Researcher: The target is RNA polymerase subunit sigma-70 from Eubacteriales, possibly just one domain of it: MEEKEILRILGIDREAGCAAVIEQYQHMLWGICARRLDDPEDIRECVLAALGDFCLRWERFDPESGSLKSYLAAIADRKALDKFRQNCRWERACQAAAQLFKERSIRVRSTDFVRALEMLDPEDARILRMRYWKGMRYTEIARSLQLPYETVKKRGQRGLQKLRRCLENSGQGTEP

The starting minibinder is: MTEKEKLIKKKKDELEDHIDVINIFKELVIKEAKKNGNGKADEEEVDRMFERSEKSAARLAKRLFKLYSS

The two are predicted to dock like this:
Amino acid sequence: MEEKEILRILGIDREAGCAAVIEQYQHMLWGICARRLDDPEDIRECVLAALGDFCLRWERFDPESGSLKSYLAAIADRKALDKFRQNCRWERACQAAAQLFKERSIRVRSTDFVRALEMLDPEDARILRMRYWKGMRYTEIARSLQLPYETVKKRGQRGLQKLRRCLENSGQGTEP
Amino acid sequence: MTEKEKLIKKKKDELEDHIDVINIFKELVIKEAKKNGNGKADEEEVDRMFERSEKSAARLAKRLFKLYSS
């Protein structure tokens, strides 16, 4: 289907015009996004986002400024580039965290930590296990325990502060 | 120290504490498995048990990086 015919249909029946755009360009847009992304789910997300953005705001496209193919390709490439940058930031964060896990793995004896946990209020200790062992966010913990978010956060921070003091004292008393 | 520098230090301390507590919980799980089993711990299984909590540390690192860049 020619570009001019697709634009004409968009002006008359947006749903039919959007279907024509998807049918005509989806594979080309996949190729554009795949140049930056490896994960098929990420590629699919970006292709759908580009098609959606165009269909929502198709009147912004000026046929005198360039082809519809080039316009869609630019939208898709921008979506893919943004996703790629997000993935890179995430990978850097994972690498930094992994390095810190390695560097800090021998700092505190487990017996001191068990004793410190036993000295905490049992509910505070439960919140710490949910946060640090189960990896739950404070919002999820609050929902699970049916407590206000601020209560859970405050108890978690207080429990951590007590553990930190016990861990620091053990570190001072432990010879290398 | 500026307010931004104070926030960065607070977030760095939070990240380090988060990692220390996770590491200690992992160590406790490994020790308990050795005591109750044949003296052998499956480190891959322990890593899976803590995968979500370790990703929470990555999220804190990501937020810290944004503070440095803002």
């Amino acid at each position: 289907m020619e570009e001019k015919e697709i634009l004409r249909i968009l002006g008359i029946d947006r749903e039919a015009g959007c279907a024509a755009v998807i049918e005509q360009y989806q594979h080309m847009l996949w190729g554009i996004c795949a140049r930056r992304l490896d994960d098929p789910e990420d590629i699919r997300e970006c292709v759908l986002a580009a098609l959606g953005d165009f269909c929502l705001r198709w009147e912004r496209f000026d046929p005198e400024s360039g082809s519809l193919k080039s316009y869609l390709a630019a939208i898709a490439d921008r979506k893919a580039l943004d996703k790629f940058r997000q993935n890179c930031r995430w990978e850097r964060a994972c690498q930094a965290a992994a390095q810190l896990f390695k560097e800090r793995s021998i700092r505190v004896r487990s017996t001191d930590f068990v004793r410190a946990l036993e000295m905490l209020d049992p509910e505070d200790a439960r919140i710490l296990r949910m946060r640090y062992w189960k990896g739950m966010r404070y919002t999820e913990i609050a929902r699970s325990l049916q407590l206000p978010y601020e209560t859970v956060k405050k108890r978690g921070q207080r429990g951590l502060q007590k553990l930190r003091r016990c861990l620091e004292n053990s570190g001072q008393g432990t010879e290398p | 120290m500026t307010e931004k520098e104070k926030l960065i230090k607070k977030k760095k301390d939070e990240l380090e504490d988060h990692i220390d507590v996770i590491n200690i919980f992992k160590e406790l799980v490994i020790k308990e498995a050795k005591k109750n089993g044949n003296g052998k711990a499956d480190e891959e299984e322990v890593d899976r048990m803590f995968e979500r909590s370790e990703k929470s540390a990555a999220r804190l690192a990501k937020r810290l990086f944004k503070l440095y860049s803002s």

Modeller: Every structure and binding outcome here is a computed prediction, and none comes from an assay.

Researcher: What does K62Y do to the starting design?

Modeller: Predicted affinity rises sharply. Lys62, in the binder's second helix, only grazes the target's Trp90 and Ala93. Tyrosine packs against the target's Arg89 and Trp90 and hydrogen-bonds to Arg89, which binder Phe65 and Lys66 now also reach. An aromatic ring probably suits this arginine and tryptophan surface better than a flexible positive chain. This candidate becomes the template.

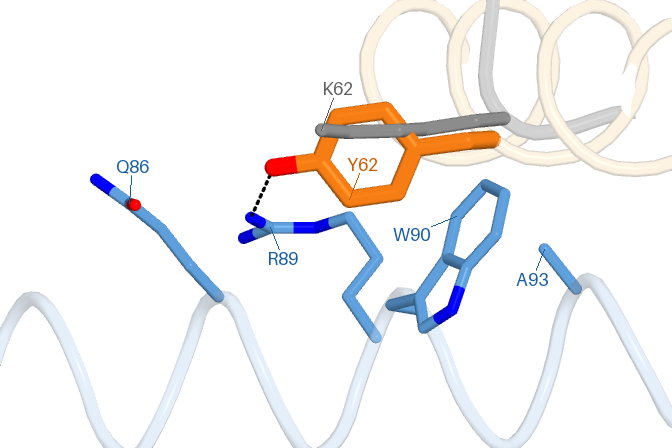
K62Y beside target Gln86, Arg89, Trp90 and Ala93, with the old side chain gray, the new one orange and target residues blue. Throughout, dashed lines are the polar contacts of just the one model drawn; the text goes by what most predictions agree on, which may be fewer bonds.

Researcher: How does I19Y/S53Y/R63D compare with that template?

Modeller: The predicted effect is strongly negative, and no reliable bound arrangement emerges. In the template, binder Ile19 rests on target Leu100, Phe101 and Arg104, and binder Ser53 hydrogen-bonds to the backbone of target Tyr132. Binder Arg63 has no consistent partner. Either tyrosine might crowd the interface, but the three effects cannot be separated.

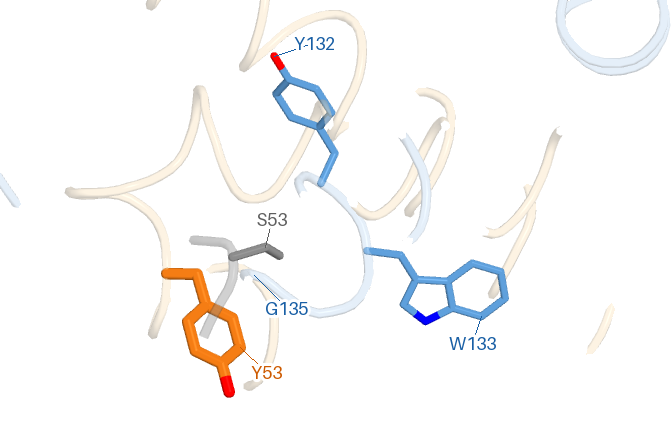
S53Y near target Tyr132, Trp133 and Gly135, with the candidate overlaid on the template's pose.

Researcher: What about E16D?

Modeller: Predicted affinity falls steeply. Like the glutamate, Asp16 in the binder's first helix packs against target Arg104 and forms a salt bridge with it. Elsewhere, binder Phe65 and Lys66 lose target Arg89, while binder Lys31 gains packing on target Ser110. The shorter side chain may shift how the binder sits, though the local contacts do not explain the drop.

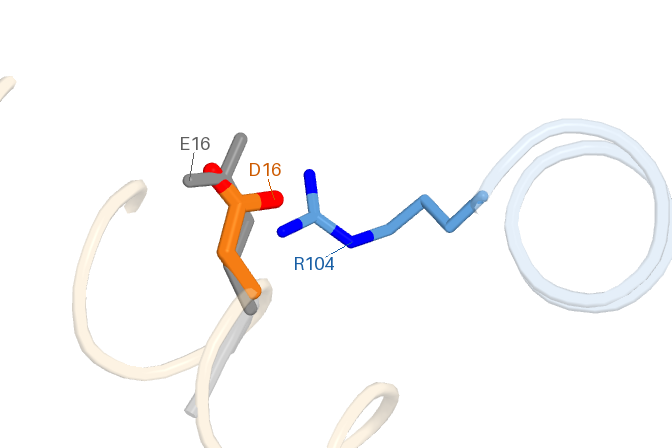
E16D next to target Arg104.

Researcher: And Y68K?

Modeller: The predicted effect is about neutral. Position 68, near the end of the binder's second helix, has no lasting target contact as either tyrosine or lysine, which probably explains the tolerance. The template keeps Tyr68.

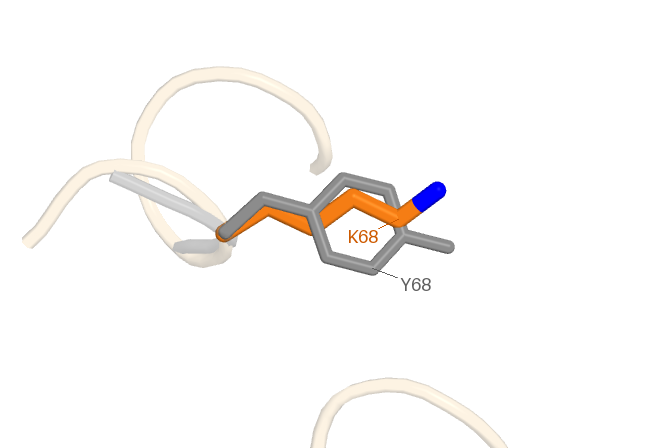
Y68K, with no target residue near enough to be shown.

Researcher: What happens with S53N?

Modeller: There is a large fall in predicted affinity. Binder Asn53 retains serine's hydrogen bond to the backbone of target Tyr132 and even adds packing against that residue. The contacts show no obvious fault, although a larger side chain may fit awkwardly so close to the target's main chain.

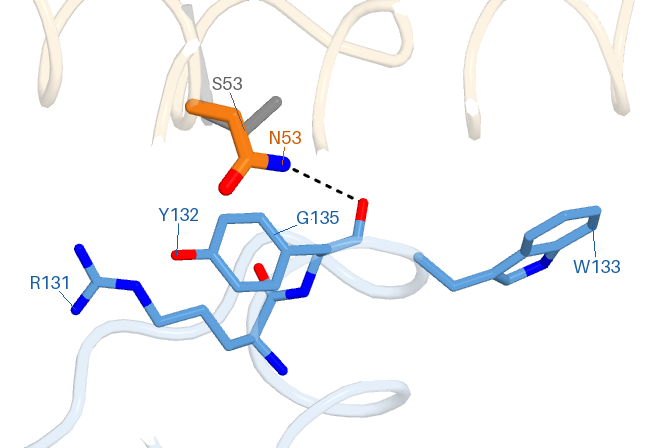
S53N beside target Arg131, Tyr132, Trp133 and Gly135.

Researcher: How does K26Y fare?

Modeller: Its predicted effect is heavily negative, leaving the binder's placement uncertain. Lys26, in the binder's first helix, makes no regular contact with the target, so no lost interaction accounts for this. The replacement could disturb the binder's own structure, but that is conjecture.

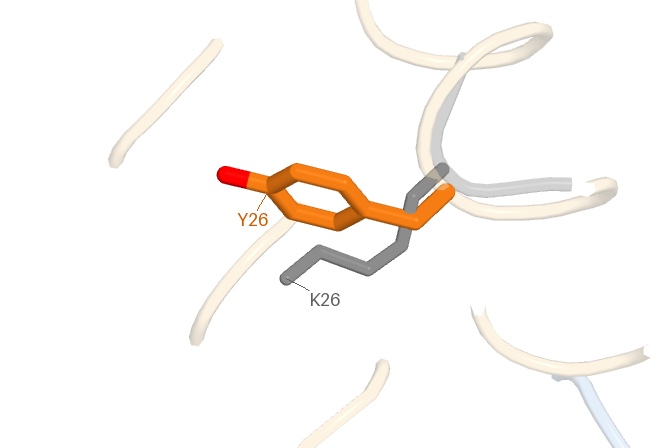
K26Y, with no target residue within drawing range.

Researcher: What comes of H18R?

Modeller: Predicted affinity falls a long way. Binder His18 lies against target Tyr132. Arginine keeps that contact but brings a positive charge close to target Arg131, and repulsion between them is a plausible cause. Farther off, binder Phe65 loses its packing on target Arg89.

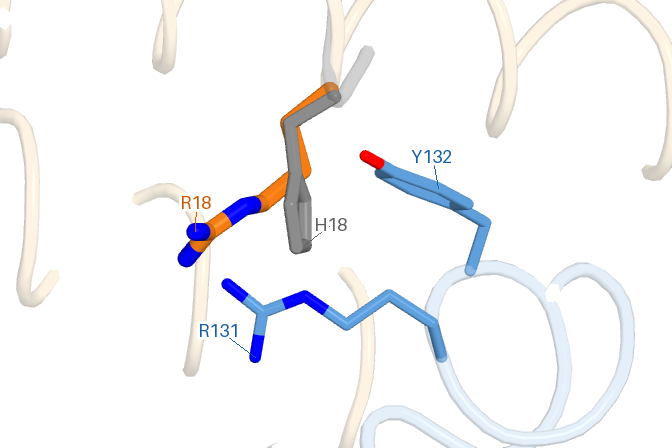
H18R alongside target Arg131 and Tyr132.

Researcher: What about E16S/V21T/E54K?

Modeller: Together they have a large negative predicted effect. Binder Ser16 loses the salt bridge and scarcely reaches target Arg104. Binder Thr21 keeps valine's packing on target Tyr132 and Leu160 and adds a hydrogen bond to target Arg164. Binder Lys54 still touches target Phe101, with its charge reversed. Removing two acids opposite an arginine-rich surface, or putting a hydroxyl in a hydrophobic site, could each be costly, but no single replacement can be blamed.

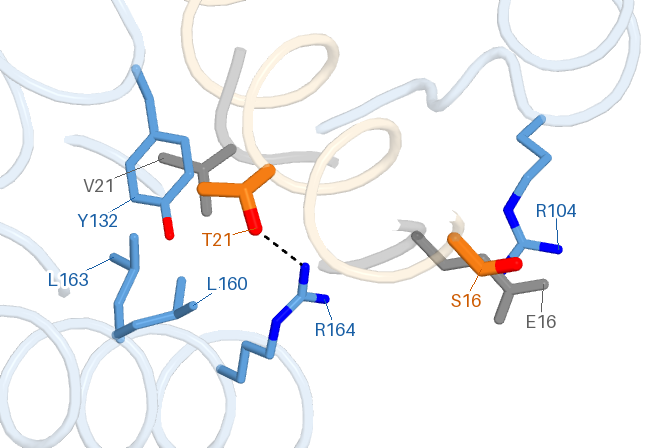
V21T and E16S with target Arg104, Tyr132, Leu160, Leu163 and Arg164.

Researcher: And L15I?

Modeller: Predicted affinity falls, though less steeply. Leu15, in the binder's first helix, packs against target Leu100, whereas isoleucine only brushes it. Isoleucine branches closer to the backbone, which probably leaves its bulk poorly placed to meet that leucine.

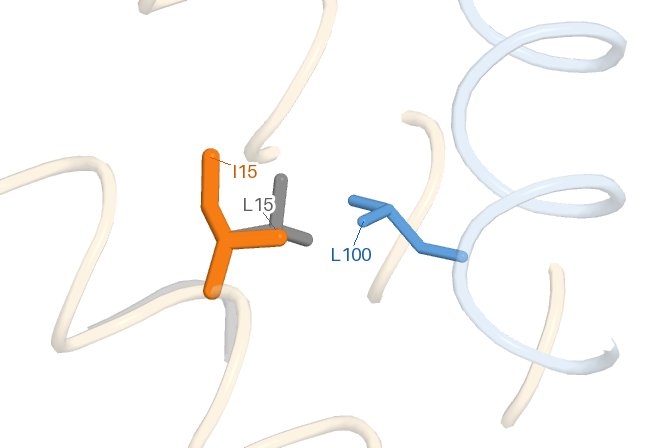
L15I opposite target Leu100.

Researcher: What does S53G do?

Modeller: The predicted effect is severely negative, with no dependable docking arrangement. Glycine removes the hydroxyl where the binder hydrogen-bonds to the backbone of target Tyr132, and it tends to loosen helices. Since asparagine also fares badly, as does the candidate containing tyrosine here, I infer that the site prefers a side chain both small and polar.

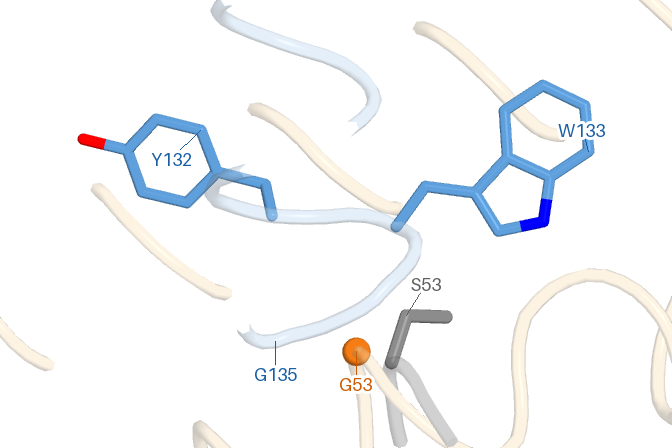
S53G near target Tyr132, Trp133 and Gly135.

Researcher: How about I19L?

Modeller: Predicted affinity falls sharply, and the complex no longer has a trustworthy geometry. Binder Ile19 sits against target Leu100, Phe101 and Arg104. Leucine has the same size and similar hydrophobicity, so this patch seems sensitive to where the side chain branches.

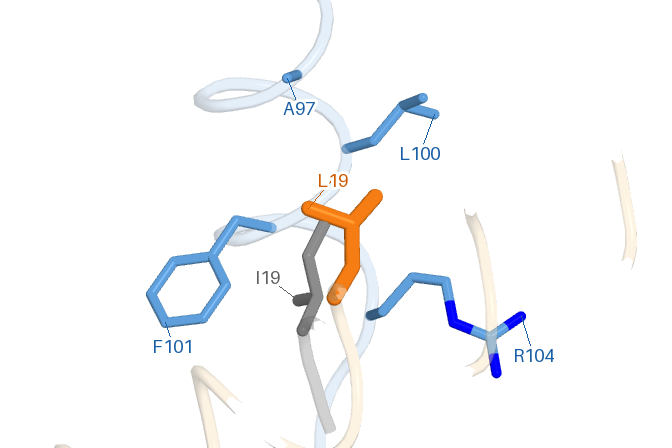
I19L with target Ala97, Leu100, Phe101 and Arg104.

Researcher: What is the outcome for I24M/F25I/V29F?

Modeller: A strongly negative predicted effect. In the binder's first helix, Met24 keeps isoleucine's contacts with target Val108, Phe113 and Leu167, and Phe29, like valine, touches target Trp133. Binder Phe25 spans target Leu117, Leu128, Arg129, Tyr132 and Trp133, but Ile25 reaches only Tyr132 and Trp133. An underfilled pocket is the likeliest explanation, although F25I is not examined alone.

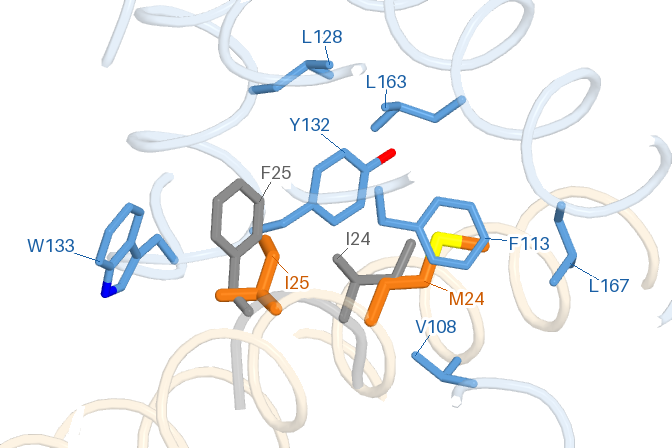
F25I and I24M among target Val108, Phe113, Leu128, Tyr132, Trp133 and Leu167.

Researcher: And R52H?

Modeller: Predicted affinity falls markedly, with no clear position for the binder. Arg52, in the binder's second helix, packs against target Gly135, hydrogen-bonds to its backbone and forms a salt bridge with target Glu140. Histidine is shorter and mostly uncharged, so it probably cannot serve both partners.

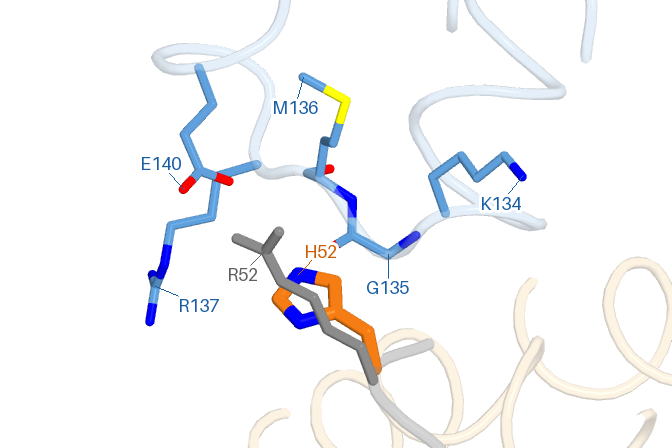
R52H near target Gly135, Met136 and Glu140, with the candidate superimposed on the template's pose.

Researcher: What about V21I/I22S/A61V?

Modeller: The predicted effect is positive. Binder Ile21 keeps target Tyr132 and Leu160 and extends to Leu163. Binder Ser22 still touches target Phe101, trading isoleucine's packing on target Tyr132 for a hydrogen bond to its backbone. Binder Val61 covers target Ala97 as well as Ala93. Salt bridges also appear from binder Glu14 to target Arg131 and from binder Asp20 to target Arg164, while binder Glu16 loses its bridge to target Arg104. Fuller packing and the new polar contacts may all help, but the credit cannot be divided. All three replacements join Tyr62 in the new template.

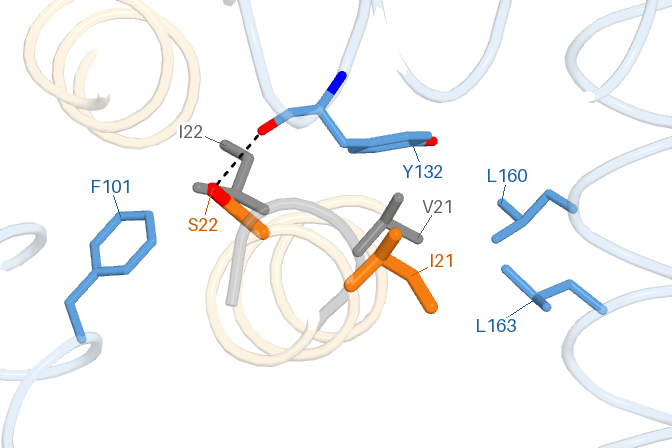
V21I and I22S with target Phe101, Tyr132, Leu160 and Leu163.

Researcher: What does I19A do to this template?

Modeller: Predicted affinity falls substantially, and the binding arrangement becomes unreliable. Alanine is probably too small to cover target Leu100, Phe101 and Arg104 as binder Ile19 does. Taken with leucine and the candidate carrying tyrosine there, this suggests a site that needs isoleucine's shape as well as its bulk.

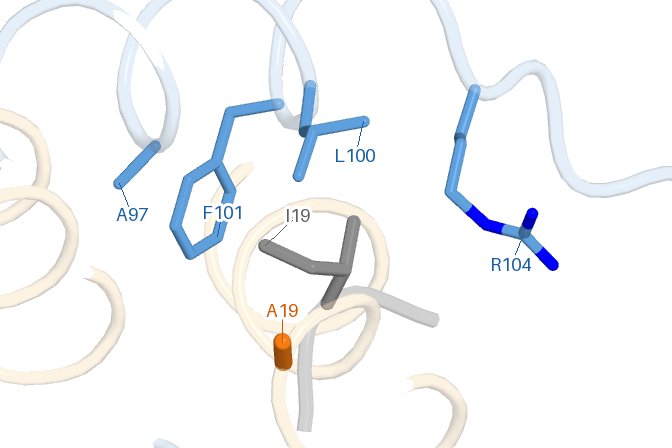
I19A by target Ala97, Leu100, Phe101 and Arg104, with the candidate placed on the template's pose.

Researcher: How does E54D/A57P/F65L fare?

Modeller: The predicted effect is very negative, and no convincing complex forms. All three lie in the binder's second helix. In the template, Glu54 packs against target Ala98 and Phe101, Ala57 against target Phe101, and Phe65 against target Arg89, Arg92 and Ala93. A mid-helix proline is a natural suspect because it breaks backbone hydrogen bonding, but the two smaller side chains could also contribute.

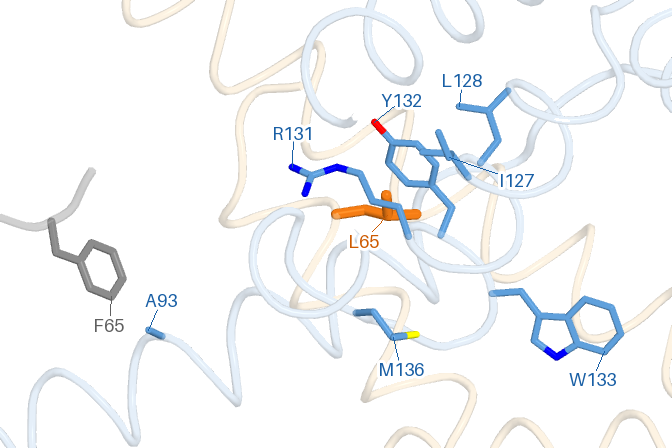
F65L with target residues including Ala93, Leu128, Tyr132 and Trp133, the candidate being overlaid on the template's pose.

Researcher: And D17P/R52K/V61I?

Modeller: Predicted affinity falls greatly, again without a dependable bound arrangement. Binder Asp17 packs against target Leu160 and forms a salt bridge with target Arg164; proline removes that charge and may distort the first helix. Lysine keeps binder Arg52's charge but may not reproduce its fit to target Gly135, Met136 and Glu140. Isoleucine could crowd target Ala93 and Ala97, where binder Val61 sits. Which matters most is unresolved.

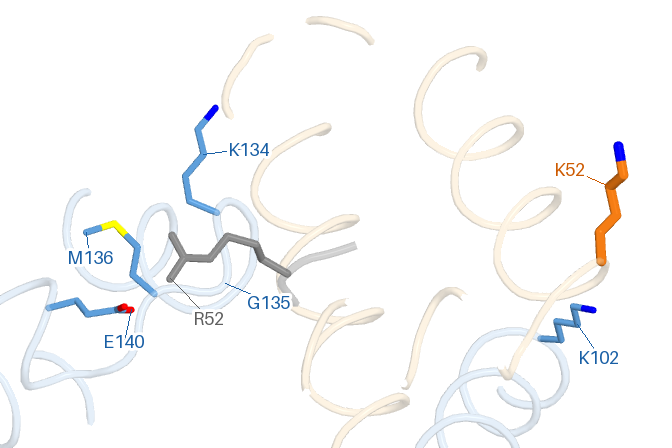
R52K near target Gly135, Met136 and Glu140, with the candidate laid over the template's pose.

Researcher: Which design comes out best overall?

Modeller: The template carrying V21I/I22S/A61V/K62Y. Its predicted affinity is far above that of the starting design, and its interface is modelled with confidence. Its sequence is: MTEKEKLIKKKKDELEDHIDISNIFKELVIKEAKKNGNGKADEEEVDRMFERSEKSAARLVYRLFKLYSS

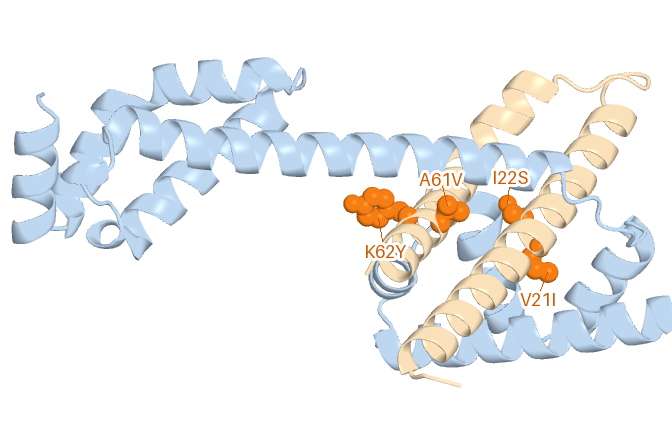
The whole final complex, with the target pale blue, the binder pale orange and side chains that differ from the start as orange spheres.

Researcher: So what does this target want from a binder?

Modeller: The predictions favor closely fitted hydrophobic side chains along the binder's first helix: Leu15 and Ile19 on the target patch around Leu100, Ile21 toward target Leu160 and Leu163, and the ring of Phe25 in the pocket by target Tyr132 and Trp133. On the second helix, they favor an aromatic Tyr62 against target Arg89 and Trp90, the clearest single gain, with compact Val61 over the target's alanines and Phe65 alongside. Support for binder positions 21, 22, 25, 61 and 65 comes only from combined replacements.

Among polar residues, they favor small hydrogen-bonding side chains, binder Ser53 and Ser22, at the backbone of target Tyr132. Binder Arg52 suits target Glu140, while the binder's acidic Glu14, Glu16, Asp17 and Asp20 face the target's arginines.

The predictions argue against a positive charge near target Arg131, against either enlarging or removing the side chain of binder Ser53, and tentatively against prolines within the helices. They also discourage assuming that similar residues are interchangeable, since E16D, L15I and I19L all lower predicted affinity. Even a position without target contacts needs care, as the binder tolerates Y68K in the predictions but not K26Y.